The target was an allene oxide cyclase barrel-like domain-containing protein from Streptomyces, with this sequence: MRPTEIPSRLTAAGAAAIVLTVPIGASQAHAADTHKAECMTISFIEQLVTTETKDAAPVGPSVGDVVITEDAVLDDQRNRIGTNDIKGIIIKKDAETGELYSFSASEYTLDDGTIHVAGLVNLTQLAAGKEQKLPAYGTGGRYAGKVGELTWTLVSETESLNSIALCD

The starting design was a helical minibinder of 87 residues: NDSDSDEAEAELREFLRNVMRQIREEFDADVLTDEDIEDFVDEFVQMINRSRDRRRYLEFFLEVQGDLFEDVFGDDVDRLFDLLRRM

The two are predicted to dock like this:
Amino acid sequence: MRPTEIPSRLTAAGAAAIVLTVPIGASQAHAADTHKAECMTISFIEQLVTTETKDAAPVGPSVGDVVITEDAVLDDQRNRIGTNDIKGIIIKKDAETGELYSFSASEYTLDDGTIHVAGLVNLTQLAAGKEQKLPAYGTGGRYAGKVGELTWTLVSETESLNSIALCD
Amino acid sequence: NDSDSDEAEAELREFLRNVMRQIREEFDADVLTDEDIEDFVDEFVQMINRSRDRRRYLEFFLEVQGDLFEDVFGDDVDRLFDLLRRM
């Protein structure tokens, strides 16, 4: 009976715990440079419920398209914990790469508060599974007054894995 | 609260309208109505105005997406950032 490869992989997970013990003081001390800052991160699944597109010619994604979307916000057990109401407009096509950029505004209405997210999205990269980062602002409840960042990764045509990190 | 901030907001709104109108013309995007343009201008400005600490939110905004805004807005980006800072 010897420690097998599977227990060694669990031991490697324990090595990750050792990493957690080292950076706690340094990282949190650096985050505390925002003075009195309290930071939090929420992670969730977003699932498309409805989408309406005001499609400019030609058919398919093009500059001038307006997209209005409602997503369900799900926890890791896939229980609905809120809604994201999204408005987007495609505002640019890169002349060299053909990549499309939108300006997007999201309003998260969650069980424990509200968060506003707005900014630019590289839609071409998003569709390719590359994460997009947008500034976020807590507007109500648990999140009120906090500032941070949405990380948005599309994992299928209808679902994304998202996180929002917010600090005082 | 001061007239400089109110003036900057009005200038920002007109700047964004003109950018969006130029996009509509350049790409022949007739589906993009004046109402749609106003809606997006309002969303952008409200994002800034809703922050408790506007200057801090703007600094974080620029840290997260400053390079992307430079890519998208090109020559106009310095004017955009100047207006945002004045608000």
């Amino acid at each position: 009976m010897r420690p097998t490869e599977i227990p060694s992989r669990l031991t490697a997970a324990g090595a990750a715990a050792i990493v957690l013990t080292v950076p706690i003081g340094a990282s949190q001390a650096h985050a505390a440079d925002t003075h009195k800052a309290e930071c939090m991160t929420i992670s969730f699944i977003e699932q498309l419920v409805t989408t309406e597109t005001k499609d400019a010619a030609p058919v398919g994604p093009s500059v001038g398209d307006v997209v209005i979307t409602e997503d369900a916000v799900l926890d890791d057990q896939r229980n609905r914990i809120g809604t994201n109401d999204i408005k987007g407009i495609i505002i640019k096509k890169d002349a060299e790469t053909g990549e499309l950029y939108s300006f997007s505004a999201s309003e998260y209405t969650l069980d424990d508060g509200t968060i506003h997210v707005a900014g630019l999205v590289n839609l071409t990269q998003l569709a390719a599974g590359k994460e997009q980062k947008l500034p976020a602002y807590g507007t109500g409840g648990r999140y009120a007054g906090k500032v941070g960042e949405l990380t948005w990764t599309l994992v299928s045509e209808t679902e994304s894995l998202n996180s929002i990190a917010l600090c005082d | 609260n001061d007239s400089d901030s109110d003036e900057a907001e009005a200038e920002l709104r007109e700047f964004l309208r003109n950018v969006m109108r130029q996009i509509r013309e350049e790409f022949d995007a007739d589906v993009l109505t004046d109402e749609d343009i106003e809606d997006f201008v309002d969303e952008f400005v409200q994002m800034i105005n809703r922050s408790r600490d506007r200057r801090r939110y703007l600094e974080f905004f620029l840290e997260v997406q400053g390079d992307l805004f430079e890519d998208v807005f090109g020559d106009d980006v310095d004017r955009l950032f100047d207006l945002l800072r004045r608000m």

The site lay mostly on the target's strands. Binder helix 1 met target V63, I89 and I91, helix 2 crossed from target K54 past F103 to Y137, and helix 3 covered target P135, L120 and Y101. All structures and outcomes here were computed rather than measured, with each effect judged by comparing predicted interfaces. Every mutant was built on, and compared with, the best design so far, which I'll call the reference.

We begin with M47V/V72E. In helix 2, M47 had touched target A118, while V72 in helix 3 had nestled among target I91, K92, Y101 and L120. This mutant ranked far lower. V47 met target H116 instead, and E72 lost target I91 and L120 and sat near target D94. Lost hydrophobic contact and repulsion between the acids were plausible causes, though neither change was tested alone.

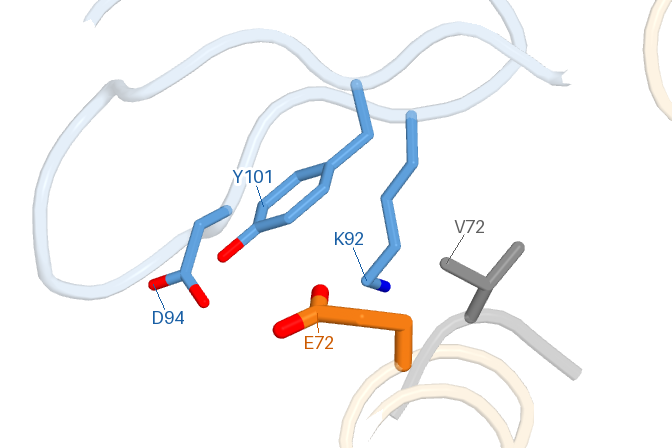
V72E by target K92, D94 and Y101, with the old binder laid onto the new pose, the old side chain gray, the new one orange and target residues blue. Throughout, dashed lines are the polar contacts of just the one model drawn; the text follows the consensus of the predictions, so the two can differ.

Next came D36M/E43H/F44L/F61L. D36 had formed a salt bridge with target K54, and the other three had touched target A105, F103 and P135, respectively. The set was predicted to destabilize the complex. Both leucines kept their partners and H43 hydrogen-bonded to target E107, but M36 could only rest against target K54 and V66. The missing salt bridge or the loss of the aromatic rings may have been responsible.

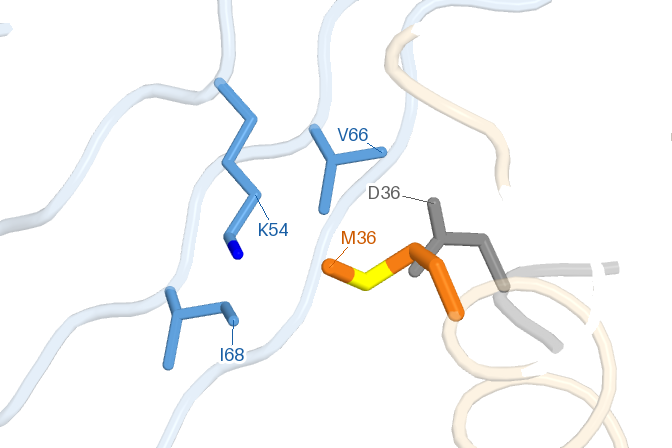
D36M beside target K54, V66 and I68.

In F40V/S51L, the original phenylalanine had spread from helix 2 over target K87, G88, I89 and F103, and the loop serine had touched target Y137. The pair ranked lower. L51 retained that contact, whereas V40 left its patch and only grazed the target's V19. Valine was probably too short here, although its effect was not isolated.

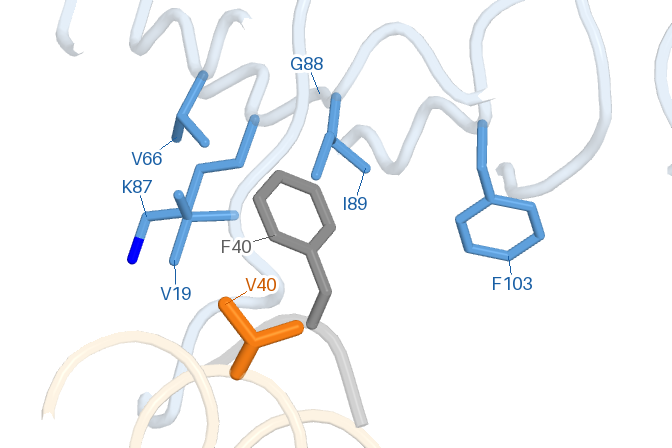
F40V with target V19, V66, K87, G88, I89 and F103.

Y57F/V64T/Q65F/V72F altered helix 3. Y57 had touched target P135, Y137 and V147, V64 had lain along target K133 to P135, and V72 had occupied its niche by target I91. Q65 had hydrogen-bonded to the target backbone at L120 and K133. The mutant ranked far lower. It could not be placed reliably on the target, so there were no new contacts to interpret. One suspect was Q65F, since a phenyl ring cannot replace an amide's hydrogen bonds.

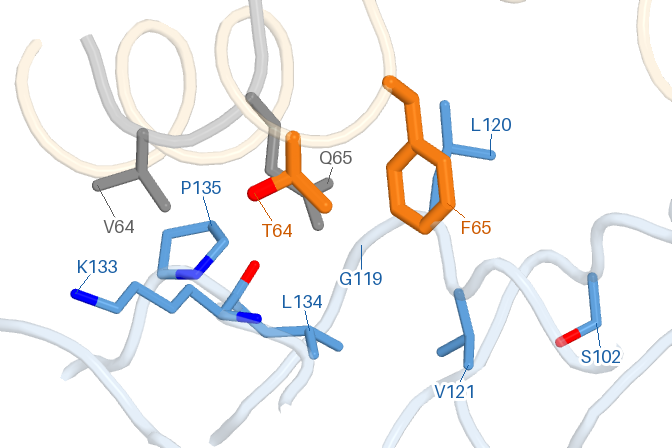
Q65F and V64T laid onto the earlier design's pose, near target G119, L120, K133, L134 and P135.

V64T then appeared alone, replacing the valine that touched target K133, L134 and P135. The ranking hardly moved. T64 stayed against the first two and hydrogen-bonded to target E149, so a polar contact may have made up for a little lost hydrophobic surface.

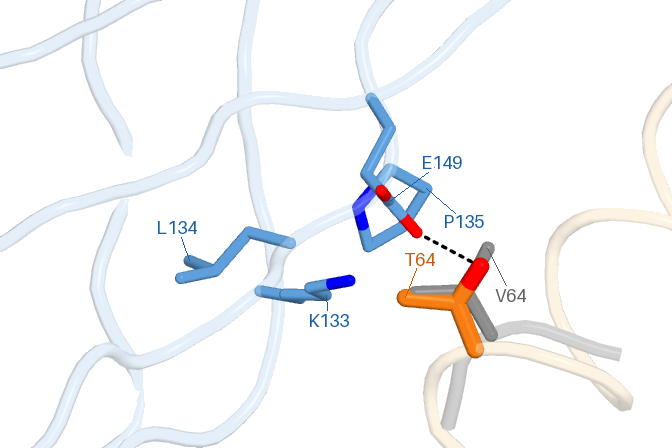
V64T among target K133, L134, P135 and E149.

V72F alone enlarged the residue lying among target I91, K92, Y101 and L120. It ranked about level with the reference, and the ring kept those partners except Y101. With V64T and V72F each tolerated, the earlier helix 3 result pointed toward Y57F, Q65F or the combination.

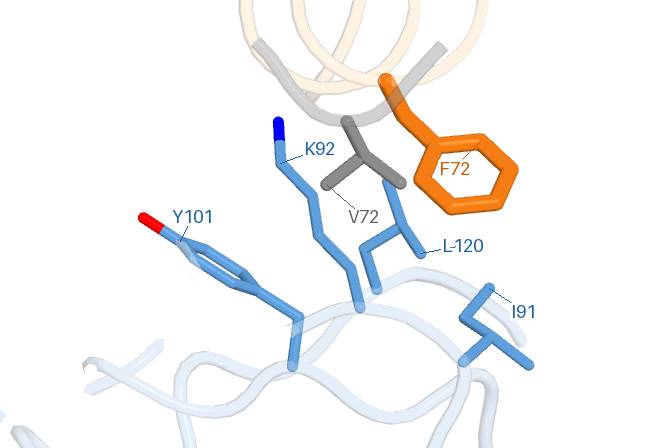
V72F with target I91, K92, Y101 and L120.

M47Y put an aromatic ring where methionine had touched target A118. It was predicted to destabilize the complex. Y47 reached target H116 as well as A118, but binder L32 lost target I89 and binder E43 lost target A105. Perhaps the rigid ring shifted the helix where flexible methionine had fitted easily.

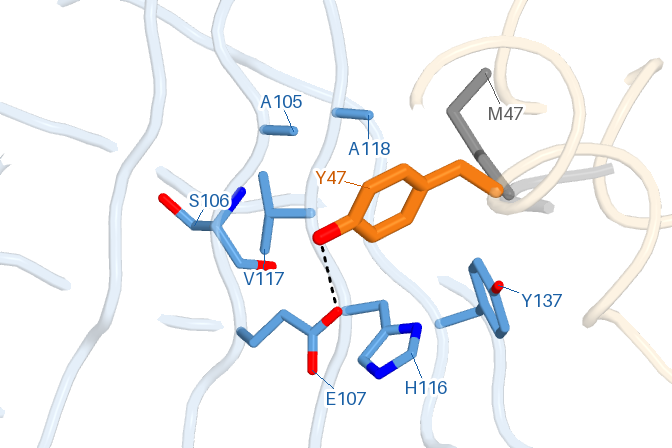
M47Y near target A105, E107, H116, A118 and Y137.

Now consider F27V/R52M. F27 in helix 1 had touched target V63, and the loop residue R52 had met target G145 and made a backbone hydrogen bond to target Y137. Predicted stability was essentially unchanged. V27 still reached target V63, while M52 merely brushed Y137, suggesting that neither large side chain was essential.

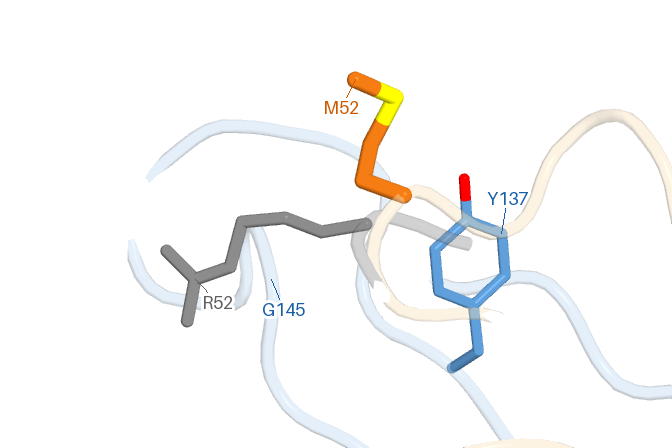
R52M beside target Y137 and G145.

M20L/E43Q/R50L/L68G spanned three helices. M20 had touched target I89 and I91, E43 target A105, R50 target Y137, and L68 target Y101 and L120. This mutant also ranked about the same. L20 lost target I91 and G68 scarcely reached the target, but Q43 kept its partner and L50 added target T139. Gains and losses may have cancelled, and the starting design remained the reference.

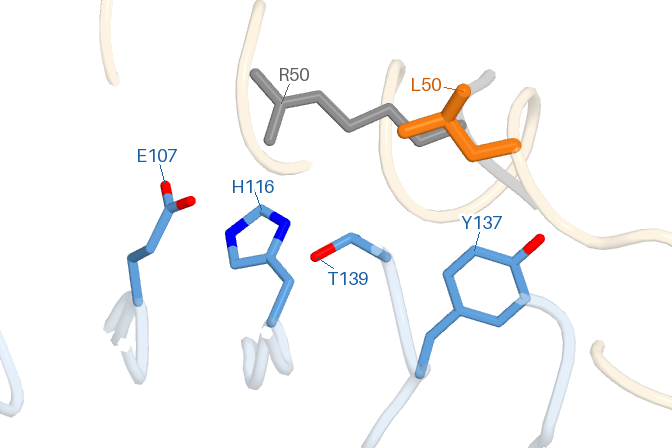
R50L with target E107, H116, Y137 and T139.

R50V changed only the arginine at the end of helix 2, which had leaned on target Y137 and made a backbone hydrogen bond to it. This was predicted to stabilize the complex, and it became the reference. V50 stayed against the tyrosine without the hydrogen bond, and binder M47 gained target F103. A compact hydrophobic side chain may have let the helix settle better.

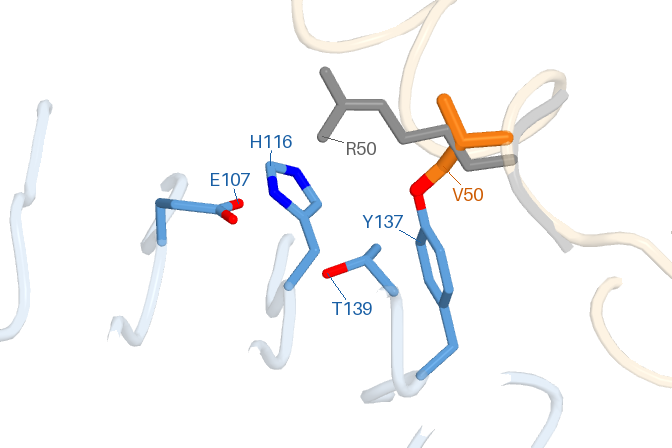
R50V with target E107, H116, Y137 and T139.

On that background came V19Y/E43D/F60V/V64T. Binder V19 had lacked a steady partner, E43 had touched target A105 and hydrogen-bonded to target H116, F60 had met target G148 and E149, and V64 had lain along target K133 to P135. The mutant ranked higher, and all four changes were carried forward. Y19 lay against target I91 and hydrogen-bonded to its backbone, while D43 formed a salt bridge with target K87. V60 touched target V147 and G148, and T64 made only glancing contacts. The new polar interactions offered a likely explanation, but no single change could take the credit.

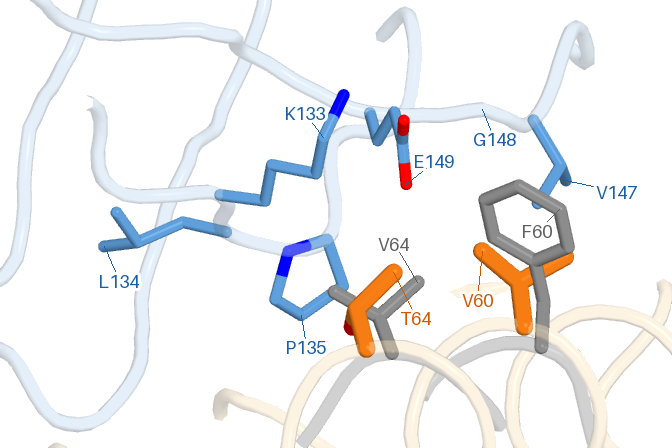
V64T and F60V near target K133 to P135 and V147 to E149.

I23V/R79E shortened a helix 1 residue that had touched target V63 and I91, and reversed a charge in helix 4 that had no lasting target contact. The pair ranked higher and became the reference. V23 now only skimmed its partners, E79 still had none, and binder L32 gained target G64. These contacts did not readily explain the improvement.

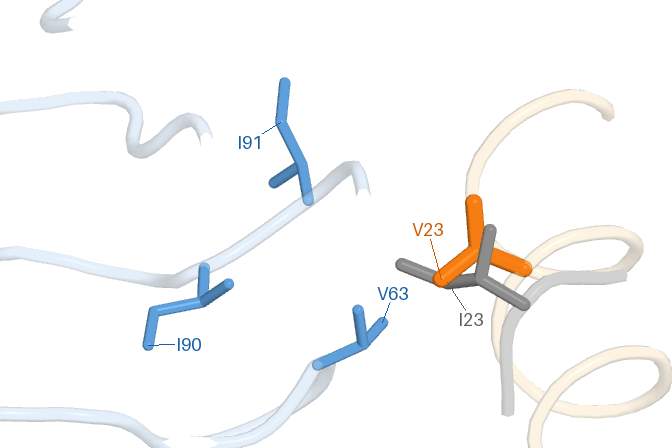
I23V beside target V63, I90 and I91.

V23I restored isoleucine where valine had skimmed target V63 and I91. The ranking stayed about the same, so the reference kept V23. I23 regained fuller contact with both, while binder L32 lost target G64. Either side chain seemed acceptable, which pointed to R79E as the source of the preceding gain, perhaps through overall charge or the binder's own fold.

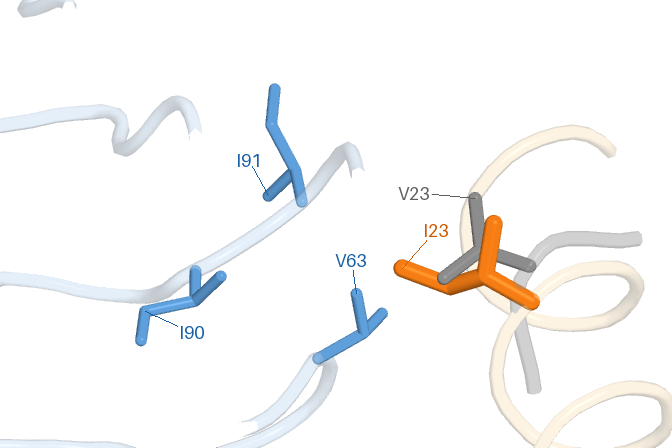
V23I beside target V63, I90 and I91.

V72F returned on this newer reference, where valine still touched target I91, K92, Y101 and L120. This time it ranked lower. F72 kept those partners and added a backbone hydrogen bond to target K92, but binder Y19 no longer rested on target I91, nor binder D71 on target Y101. The ring tolerated earlier may have become crowded once Y19 shared the patch.

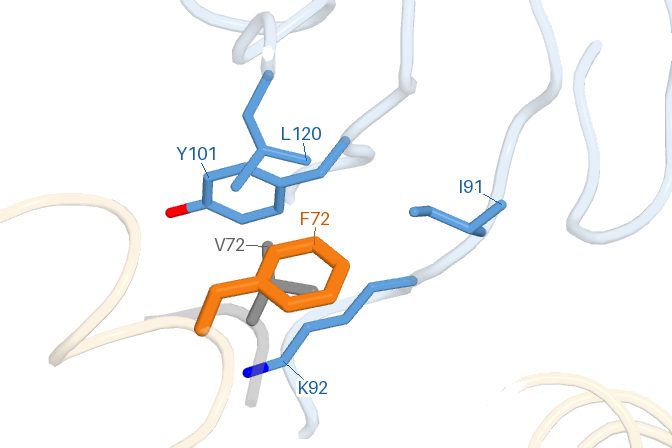
V72F on the newer reference, with target I91, K92, Y101 and L120.

D43K reversed the charge of the aspartate paired with target K87. The change was predicted to destabilize the complex. K43 lay against target F103 and A105, binder D36 took up a salt bridge with target K87, and binder F40 lost target I91. A positive charge probably suited the neighborhood of that target lysine poorly.

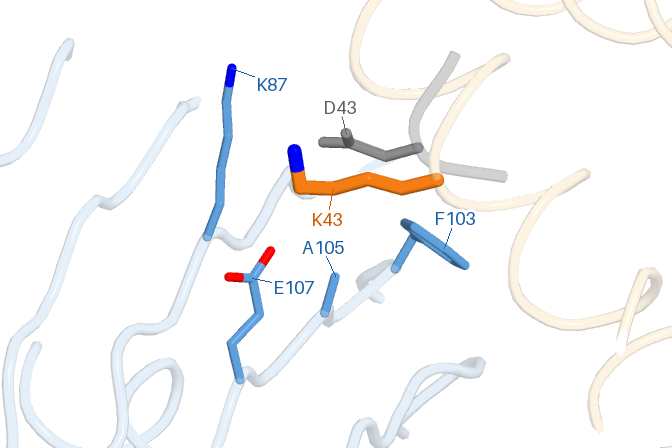
D43K near target K87, F103, A105 and E107.

In Y57F/D71W, both in helix 3, the tyrosine had touched target P135 and Y137, and the aspartate target Y101. The mutant ranked far lower. F57 exchanged target Y137 for V147, W71 spread over target K92, D94 and Y101, and binder Y19 lost its hydrogen bond. Either the missing hydroxyl or the added bulk could have mattered. Y57F had now appeared in two large setbacks, though never alone.

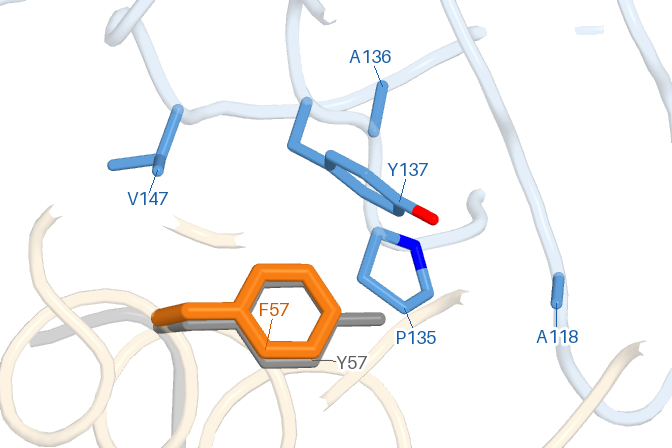
Y57F with target A118, P135, A136, Y137 and V147.

D36W/Q46N/V50S/T64R altered helices 2 and 3. D36 had paired with target K54, Q46 had grazed target E107, V50 had touched target H116 and Y137, and T64 had met target K133 and L134 while hydrogen-bonding to target E149. The set was predicted to destabilize the complex greatly. W36 left target K54 for the patch around V66 and I89, N46 had no steady partner, and S50 made only a backbone hydrogen bond to target Y137. R64 formed a salt bridge with target E149 but lost its other partners. The new interactions apparently could not repay those surrendered.

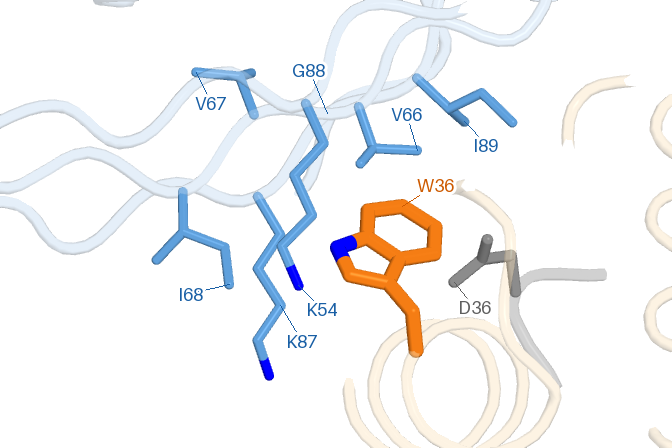
D36W among target K54, V66, I68, K87 and I89.

The best design overall therefore carried V19Y/I23V/E43D/R50V/F60V/V64T/R79E. It ranked far higher than the start, with a confidently predicted interface, and had this sequence: NDSDSDEAEAELREFLRNYMRQVREEFDADVLTDEDIEDFVDDFVQMINVSRDRRRYLEVFLETQGDLFEDVFGDDVDELFDLLRRM

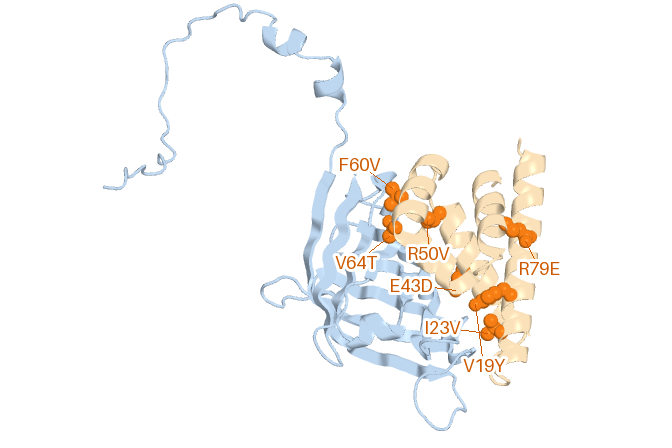
The final complex, with the target pale blue, the binder pale orange and side chains that differ from the start as orange spheres.

So what did this target want? The predictions favored a hydrophobic center, with binder F40 over target I89, I91 and F103, flexible M47 by target A118, and compact V72 by target L120. Valine at binder position 50, against target Y137, was the one gain shown by a single change. Around that center, the favored design placed acids at 36 and 43 opposite target K54 and K87, used Y19 and Q65 to hydrogen-bond to the target backbone, and kept Y57 against target P135, although most of that evidence came from grouped changes. Binder position 23 accepted valine or isoleucine, position 64 valine or threonine, and E79 seemed to help from outside the interface.

The predictions disfavored lysine at binder position 43, tyrosine at 47 and, in the later background, phenylalanine at 72. Less directly, they argued against shrinking F40, replacing D36, Y57 or Q65, or putting an acid at 72 beside target D94. Bulkier side chains often reached more of this target without making the predicted complex any more stable.